# Fitting a nanobody to the helical face of a DUF2249 protein

A lone glutamate sits among the leucines, methionines and prolines on one face of a DUF2249 domain-containing protein from Oceanospirillaceae. It is the only acidic residue in a largely helical, largely oily patch, and that patch is our target.

Target sequence: MPQLVHIDVSELEPPEPMATVLKSLQQLESDAALRVYHRRQPFPLFKLLDEMGYAYHCIELNYSEFAIYIWLKNEESLHDFCYQAANQELAS

Starting nanobody: QVQLVESGGGSVQAGGSLRLSCAASGYVENIVDIAWFRQAPGKGDERVAVIYPIVGVTNYADSVKGRFTISQDNAKNTVYLQMNSLKPEDTALYYCASRDFGSAGGGYTNWGQGTQVTVSS

Here is the predicted structure of the unmutated complex.
Amino acid sequence: MPQLVHIDVSELEPPEPMATVLKSLQQLESDAALRVYHRRQPFPLFKLLDEMGYAYHCIELNYSEFAIYIWLKNEESLHDFCYQAANQELAS
Amino acid sequence: QVQLVESGGGSVQAGGSLRLSCAASGYVENIVDIAWFRQAPGKGDERVAVIYPIVGVTNYADSVKGRFTISQDNAKNTVYLQMNSLKPEDTALYYCASRDFGSAGGGYTNWGQGTQVTVSS
């Protein structure tokens, strides 16, 4: 099974949420995905992720609560893994 | 505020090499990425290379892939563009630009003044 690394940036002040996400991605193994808990949708991050070759899937858990799954675009097994993890999280 | 200063431009024969430097100063912790652009006479700007220092990712325009390499020396807050196998069509004003976290995904907010590269046959 791929690994899912969790971080929580919901209480950080800008620009620390984006910096923390980028640093976590630097340390991520190629067969792992990152799940980010955030208090808003970080649209500037989404454009950068695409430019850097990462895919993402953002789900709204509750008002001002978001989970963002991030993985390398070319890792097809991570795509399915992250979508299944996100669907399970929404079903809870 | 970030300030960017380029150096290393000059004239070379086709097939030659040059290394450009982009020294960053000021509030450099806020930089998301640094890119090299070029503008040839009568043409628009072309982003030829970009580096995202935190993750270490680099990207290149198709016109320079395999010939140019962007790299960083974080201890000196400097980004380099190594240009090999230069062609006359690489002749341009080369300049660096940066985006900060506040404008990530948008346009570049800090620009250098540029350094001229001239490649002769």

Every structure here, and every gain or loss in binding, comes from computation and not from experiment. Each step makes one or two mutations in the parent, meaning the best design so far, and is judged against it. The nanobody's three binding loops are called CDR1, CDR2 and CDR3.

## Around the three loops

Problem: The starting nanobody has no reliably modelled position on the target, so its residues have no known partners. Step 1 makes Y52H and N59R in CDR2. What do a smaller ring and an added positive charge do?

Solution: The pair is predicted to weaken binding, and the parent stays. The placement remains uncertain, so contacts cannot explain the loss, and neither mutation can be blamed alone.

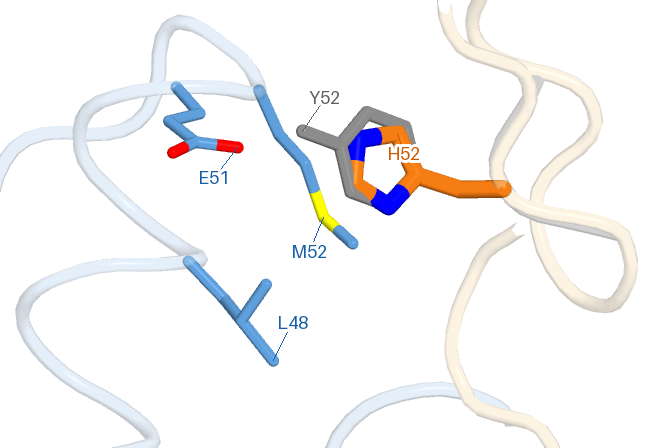
Y52H near target L48, E51 and M52, with the old side chain in gray, the new one in orange and the target's residues in blue. These views use one predicted model apiece and draw its polar contacts as dashes; some don't hold up in repeat predictions, and the text doesn't count them.

Problem: Step 2 makes N30S in CDR1, trading an amide with no known partner for a smaller hydroxyl. Does it matter?

Solution: Predicted binding is about the same, and N30 is retained. The model still cannot place the nanobody with confidence.

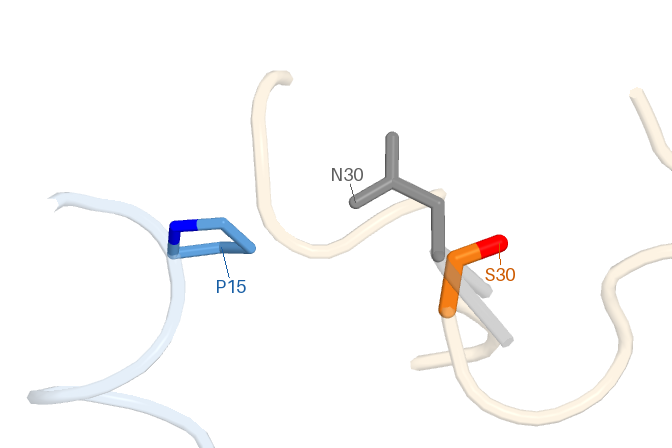
N30S, shown with target P15.

Problem: Step 3 makes F101P in CDR3, where the contacts are also undefined. What happens when proline replaces an aromatic ring?

Solution: This design is less likely to bind, by the model, and is dropped. Proline restricts the backbone and offers less oily surface, but without a dependable structure either explanation is a guess.

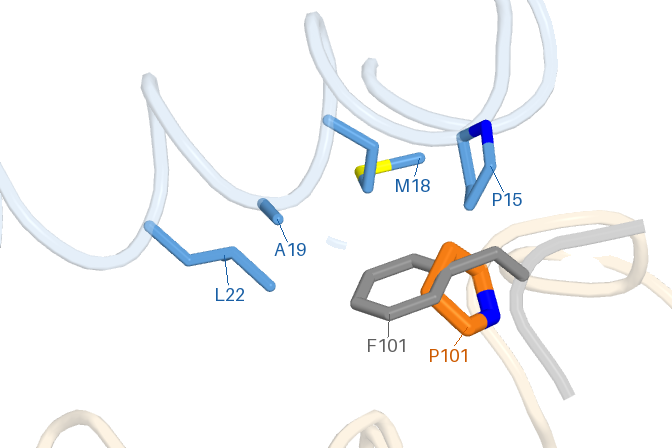
F101P beside target P15, M18, A19 and L22.

Problem: Step 4 combines V57I in CDR2 with G105D in CDR3, again with no established contacts. How do an extra methyl group and a new acid fare?

Solution: Together they leave predicted binding essentially unchanged, and neither is kept. How the two proteins meet is still unresolved.

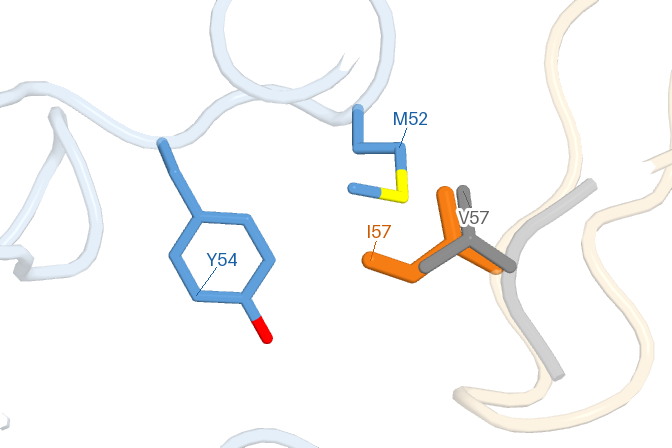
V57I next to target M52 and Y54.

## CDR2 and the target's helices

Problem: Step 5 makes V55L in CDR2 and T109I in CDR3 of the same unplaced parent. What comes of two larger, more hydrophobic side chains?

Solution: The design is predicted to bind better and becomes the parent. It now takes a definite position, with binder L55 nestled against target L25, Q26, M52 and Y54, while binder I109 makes no lasting contact. Leucine's longer reach plausibly suits this mostly nonpolar cluster, though the mutations arrive together and the credit cannot be divided.

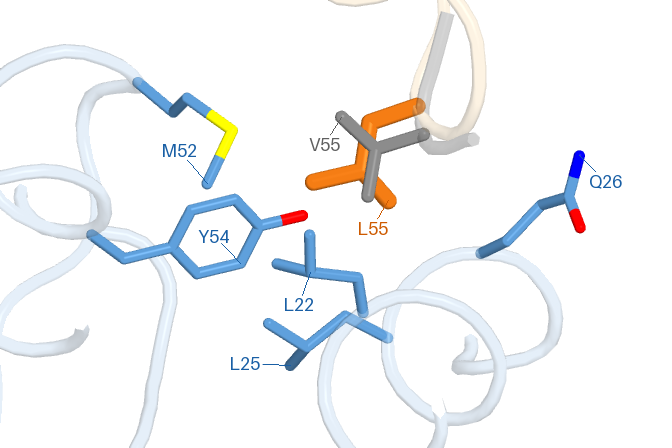
V55L among target L22, L25, Q26, M52 and Y54.

Problem: In this parent, binder V57 rests on target M52. Step 6 tries V57I by itself. Does the added carbon register?

Solution: The predicted outcome hardly moves, so valine stays. Isoleucine reaches target Y54 as well as M52, a reminder that touching more of the target need not bring a benefit.

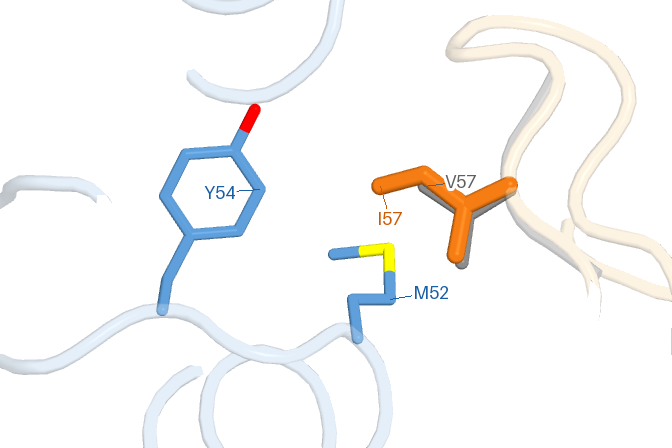
V57I with target M52 and Y54.

Problem: Binder I54 lies against target L22 and Q26, and its backbone forms a hydrogen bond to Q26. What does trimming it with I54V do in step 7?

Solution: The mutation is predicted to weaken binding and is discarded. Valine keeps those interactions and adds target K23, but its neighbor, binder L55, loses touch with target Y54. The shorter side chain may let the loop settle differently, at that neighbor's expense.

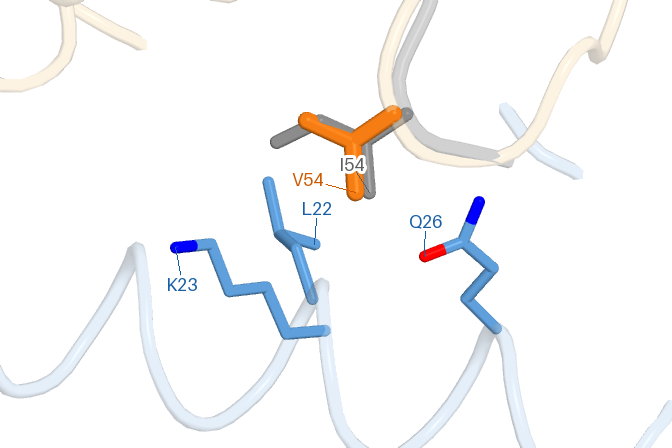
I54V against target L22, K23 and Q26.

## CDR3, from the glutamate to P15

Problem: Binder R99 forms a salt bridge with E51, the lone glutamate of the target site. Step 8 makes R99K. Are the two positive side chains interchangeable?

Solution: By the model, binding is about as likely as before, and the parent stands. Lysine only grazes E51. Elsewhere, binder Y52 gains contact with target L48, and binder D33 comes close to the like charge of E51. These changes may offset one another, or the salt bridge may be worth little.

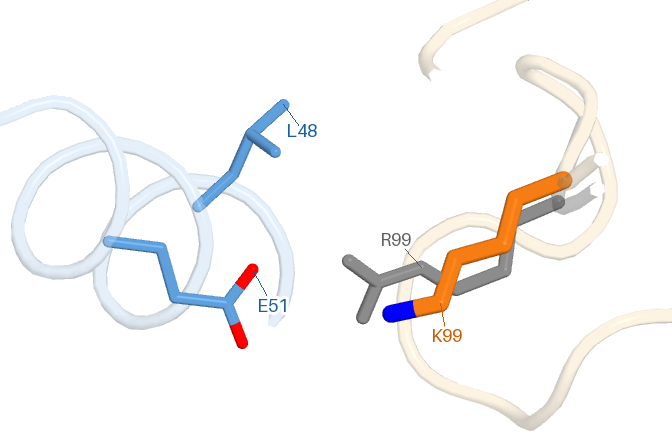
R99K near target L48 and E51.

Problem: Binder F101 covers target P15, M18 and A19, while binder G105 skims target P44, K47 and L48. Step 9 makes F101Y and G105Q. How are a new hydroxyl and a new amide received?

Solution: The design is predicted to bind worse and is set aside. The model can no longer place it reliably. The hydroxyl may be costly to bury on a nonpolar patch, or glutamine may crowd a spot where glycine fits, but this step cannot separate the two.

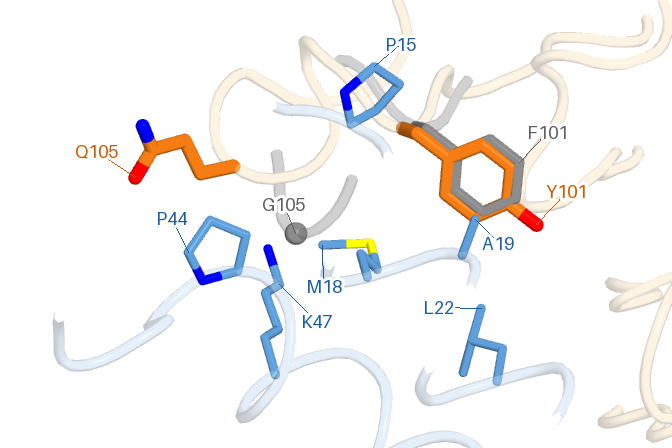
F101Y and G105Q with target P15, M18, A19, L22, P44 and K47.

Problem: Step 10 makes F101L, replacing the ring that sits on target P15, M18 and A19. How does a branched aliphatic side chain compare?

Solution: Leucine is predicted to strengthen binding, and it joins the parent. It meets the same target residues, while binder A104 gives up its contact with target M18. A smaller side chain that is still oily may fit this spot more comfortably than a flat, rigid ring.

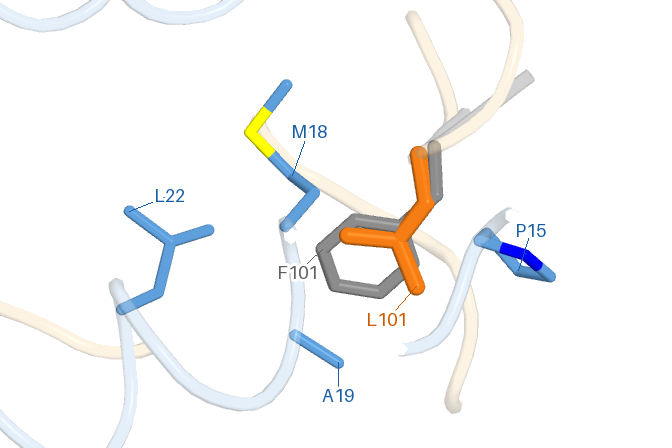
F101L beside target P15, M18, A19 and L22.

Problem: Binder A104 leans on target L48. What happens when step 11 stiffens the loop with A104P?

Solution: Binding becomes less likely, by the model, so alanine remains. Proline contacts target M18 in place of L48, which suggests that its constrained backbone redirects this part of CDR3.

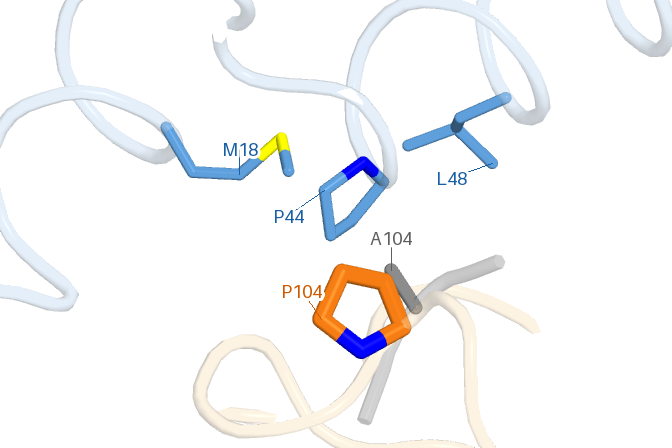
A104P among target M18, P44 and L48.

Problem: Step 12 returns to binder R99 and its salt bridge with target E51. What does reversing the charge with R99E do?

Solution: This design is predicted to bind better and takes over as the parent. The bridge is gone, E99 only brushes target L48, and binder V32 shifts from target L48 to L22. As with lysine, the bridge looks dispensable. The nanobody may be reseating itself, but the contacts do not clearly explain why an acid helps.

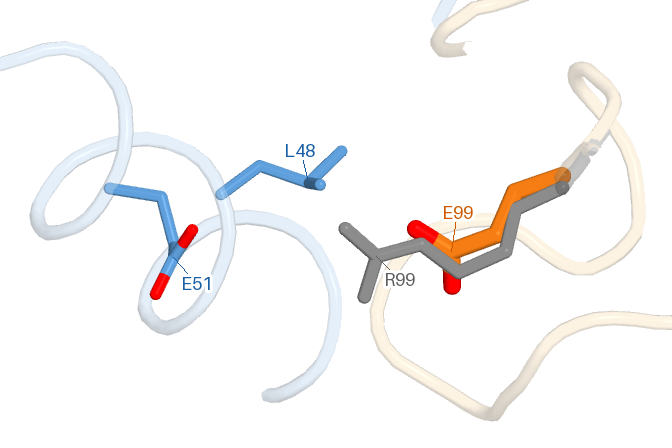
R99E near target L48 and E51.

## Across CDR2 and CDR3

Problem: Binder P53 lies between two interface residues but has no consistent contact of its own. Can P53I, in step 13, make a difference?

Solution: The mutation is predicted to strengthen binding and is carried forward. Isoleucine has no regular target partner either, so contacts do not account for the gain. An indirect effect on the shape of CDR2 is one possibility.

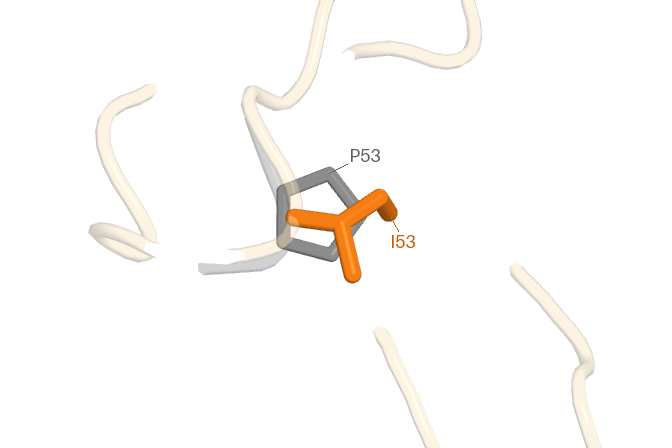
P53I, with no target residue near enough to be drawn.

Problem: Binder N59 forms a hydrogen bond to the backbone of target E51, and binder L101 now touches target P15 and A19. Step 14 makes N59K and L101F. What do a new charge and the restored ring bring?

Solution: The design is predicted to bind far worse, and both mutations are dropped. Yet K59 forms a salt bridge with E51, and F101 adds target M18. Binder I54 also picks up target K23, and binder V32 swings back from target L22 to L48. Step 10 suggests that phenylalanine causes part of the loss. Giving up the backbone hydrogen bond may add to it, but N59K is not tested alone.

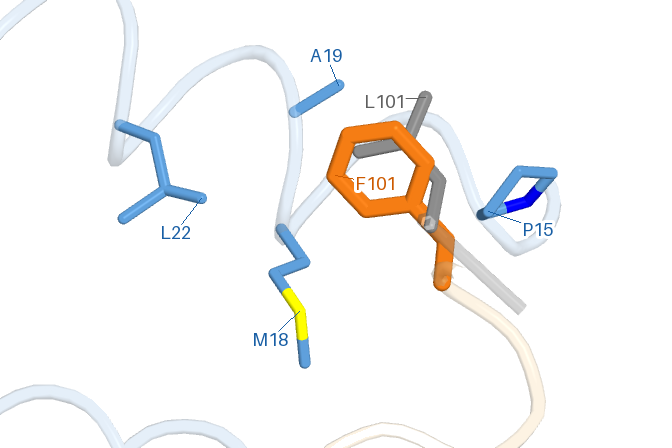
L101F beside target P15, M18, A19 and L22.

## CDR3 and the target's prolines

Problem: Binder G102 makes only glancing contact with target P15, and binder G106 has no stable partner. Step 15 makes G102W and G106L. What happens when two glycines gain bulky side chains?

Solution: The result is more likely to bind, by the model, and becomes the parent. W102 lies against P15, and L106 against target P44. Aromatic rings often stack well on proline, and leucine can cover its nonpolar ring, so either mutation or both could be responsible.

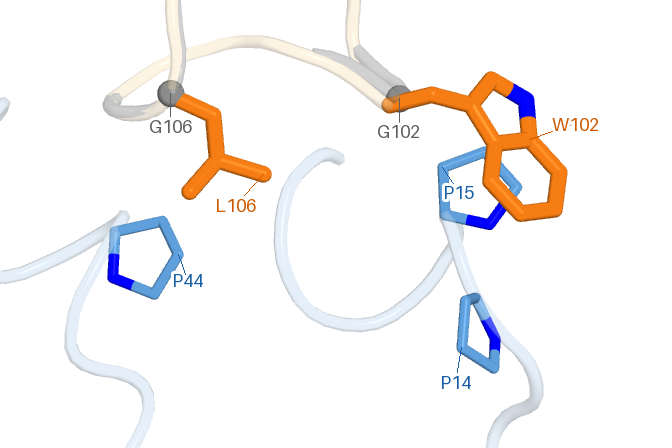
G102W and G106L with target P14, P15 and P44.

Problem: Between those new residues, binder A104 still rests on target L48. How does A104P fare in this altered loop in step 16?

Solution: It is predicted to weaken binding sharply, and the parent is kept. Proline leaves L48 for target P44, which binder L106 no longer touches. Binder L101 gains target M18, but binder V32 and L55 lose target L22 and Y54, respectively. A local backbone constraint appears to disturb all three loops.

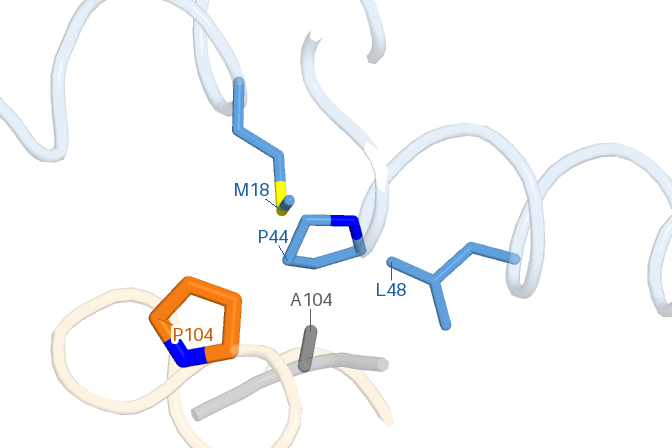
A104P with target M18, P44 and L48.

## The whole interface

The best design overall comes from step 15 and carries P53I, V55L, R99E, F101L, G102W, G106L and T109I. It is predicted to bind far better than the starting nanobody, and its interface is modelled with confidence.

Final sequence: QVQLVESGGGSVQAGGSLRLSCAASGYVENIVDIAWFRQAPGKGDERVAVIYIILGVTNYADSVKGRFTISQDNAKNTVYLQMNSLKPEDTALYYCASEDLWSAGLGYINWGQGTQVTVSS

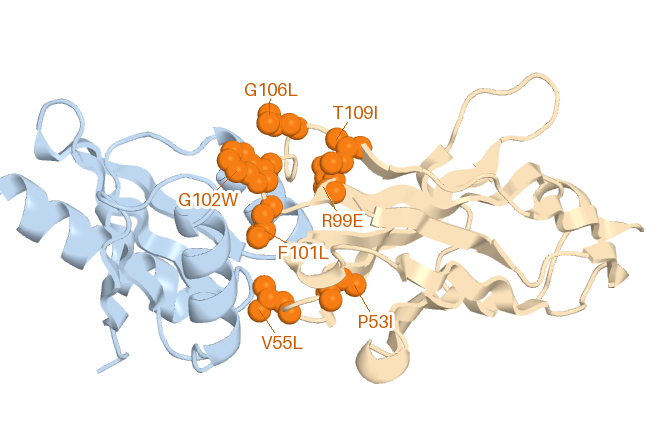
The final complex, with the target in pale blue, the binder in pale orange and the side chains that differ from the start as orange spheres.

The predictions favor broad hydrophobic coverage of this target. In CDR2, that means isoleucine at 54 against target L22 and Q26, leucine at 55 among target L25, Q26, M52 and Y54, and valine or isoleucine at 57 on target M52. From CDR1, V32 also meets L22. Isoleucine is preferred to proline at binder position 53, despite lacking a steady contact.

In CDR3, the model favors leucine at 101 over target P15 and A19, and a small alanine at 104 on target L48. Tryptophan at 102 and leucine at 106, tested only as a pair, cover target P15 and P44.

Target E51 is the polar focus, taking a salt bridge from the binder's framework residue R47, a hydrogen bond from binder Y52, and another to its backbone from binder N59. Further positive charge nearby shows no predicted benefit: glutamate is favored at 99, and both double mutants with a basic residue at 59 fare worse. The predictions also argue against shortening binder I54, returning to an aromatic ring at 101, or placing proline at 101 or 104.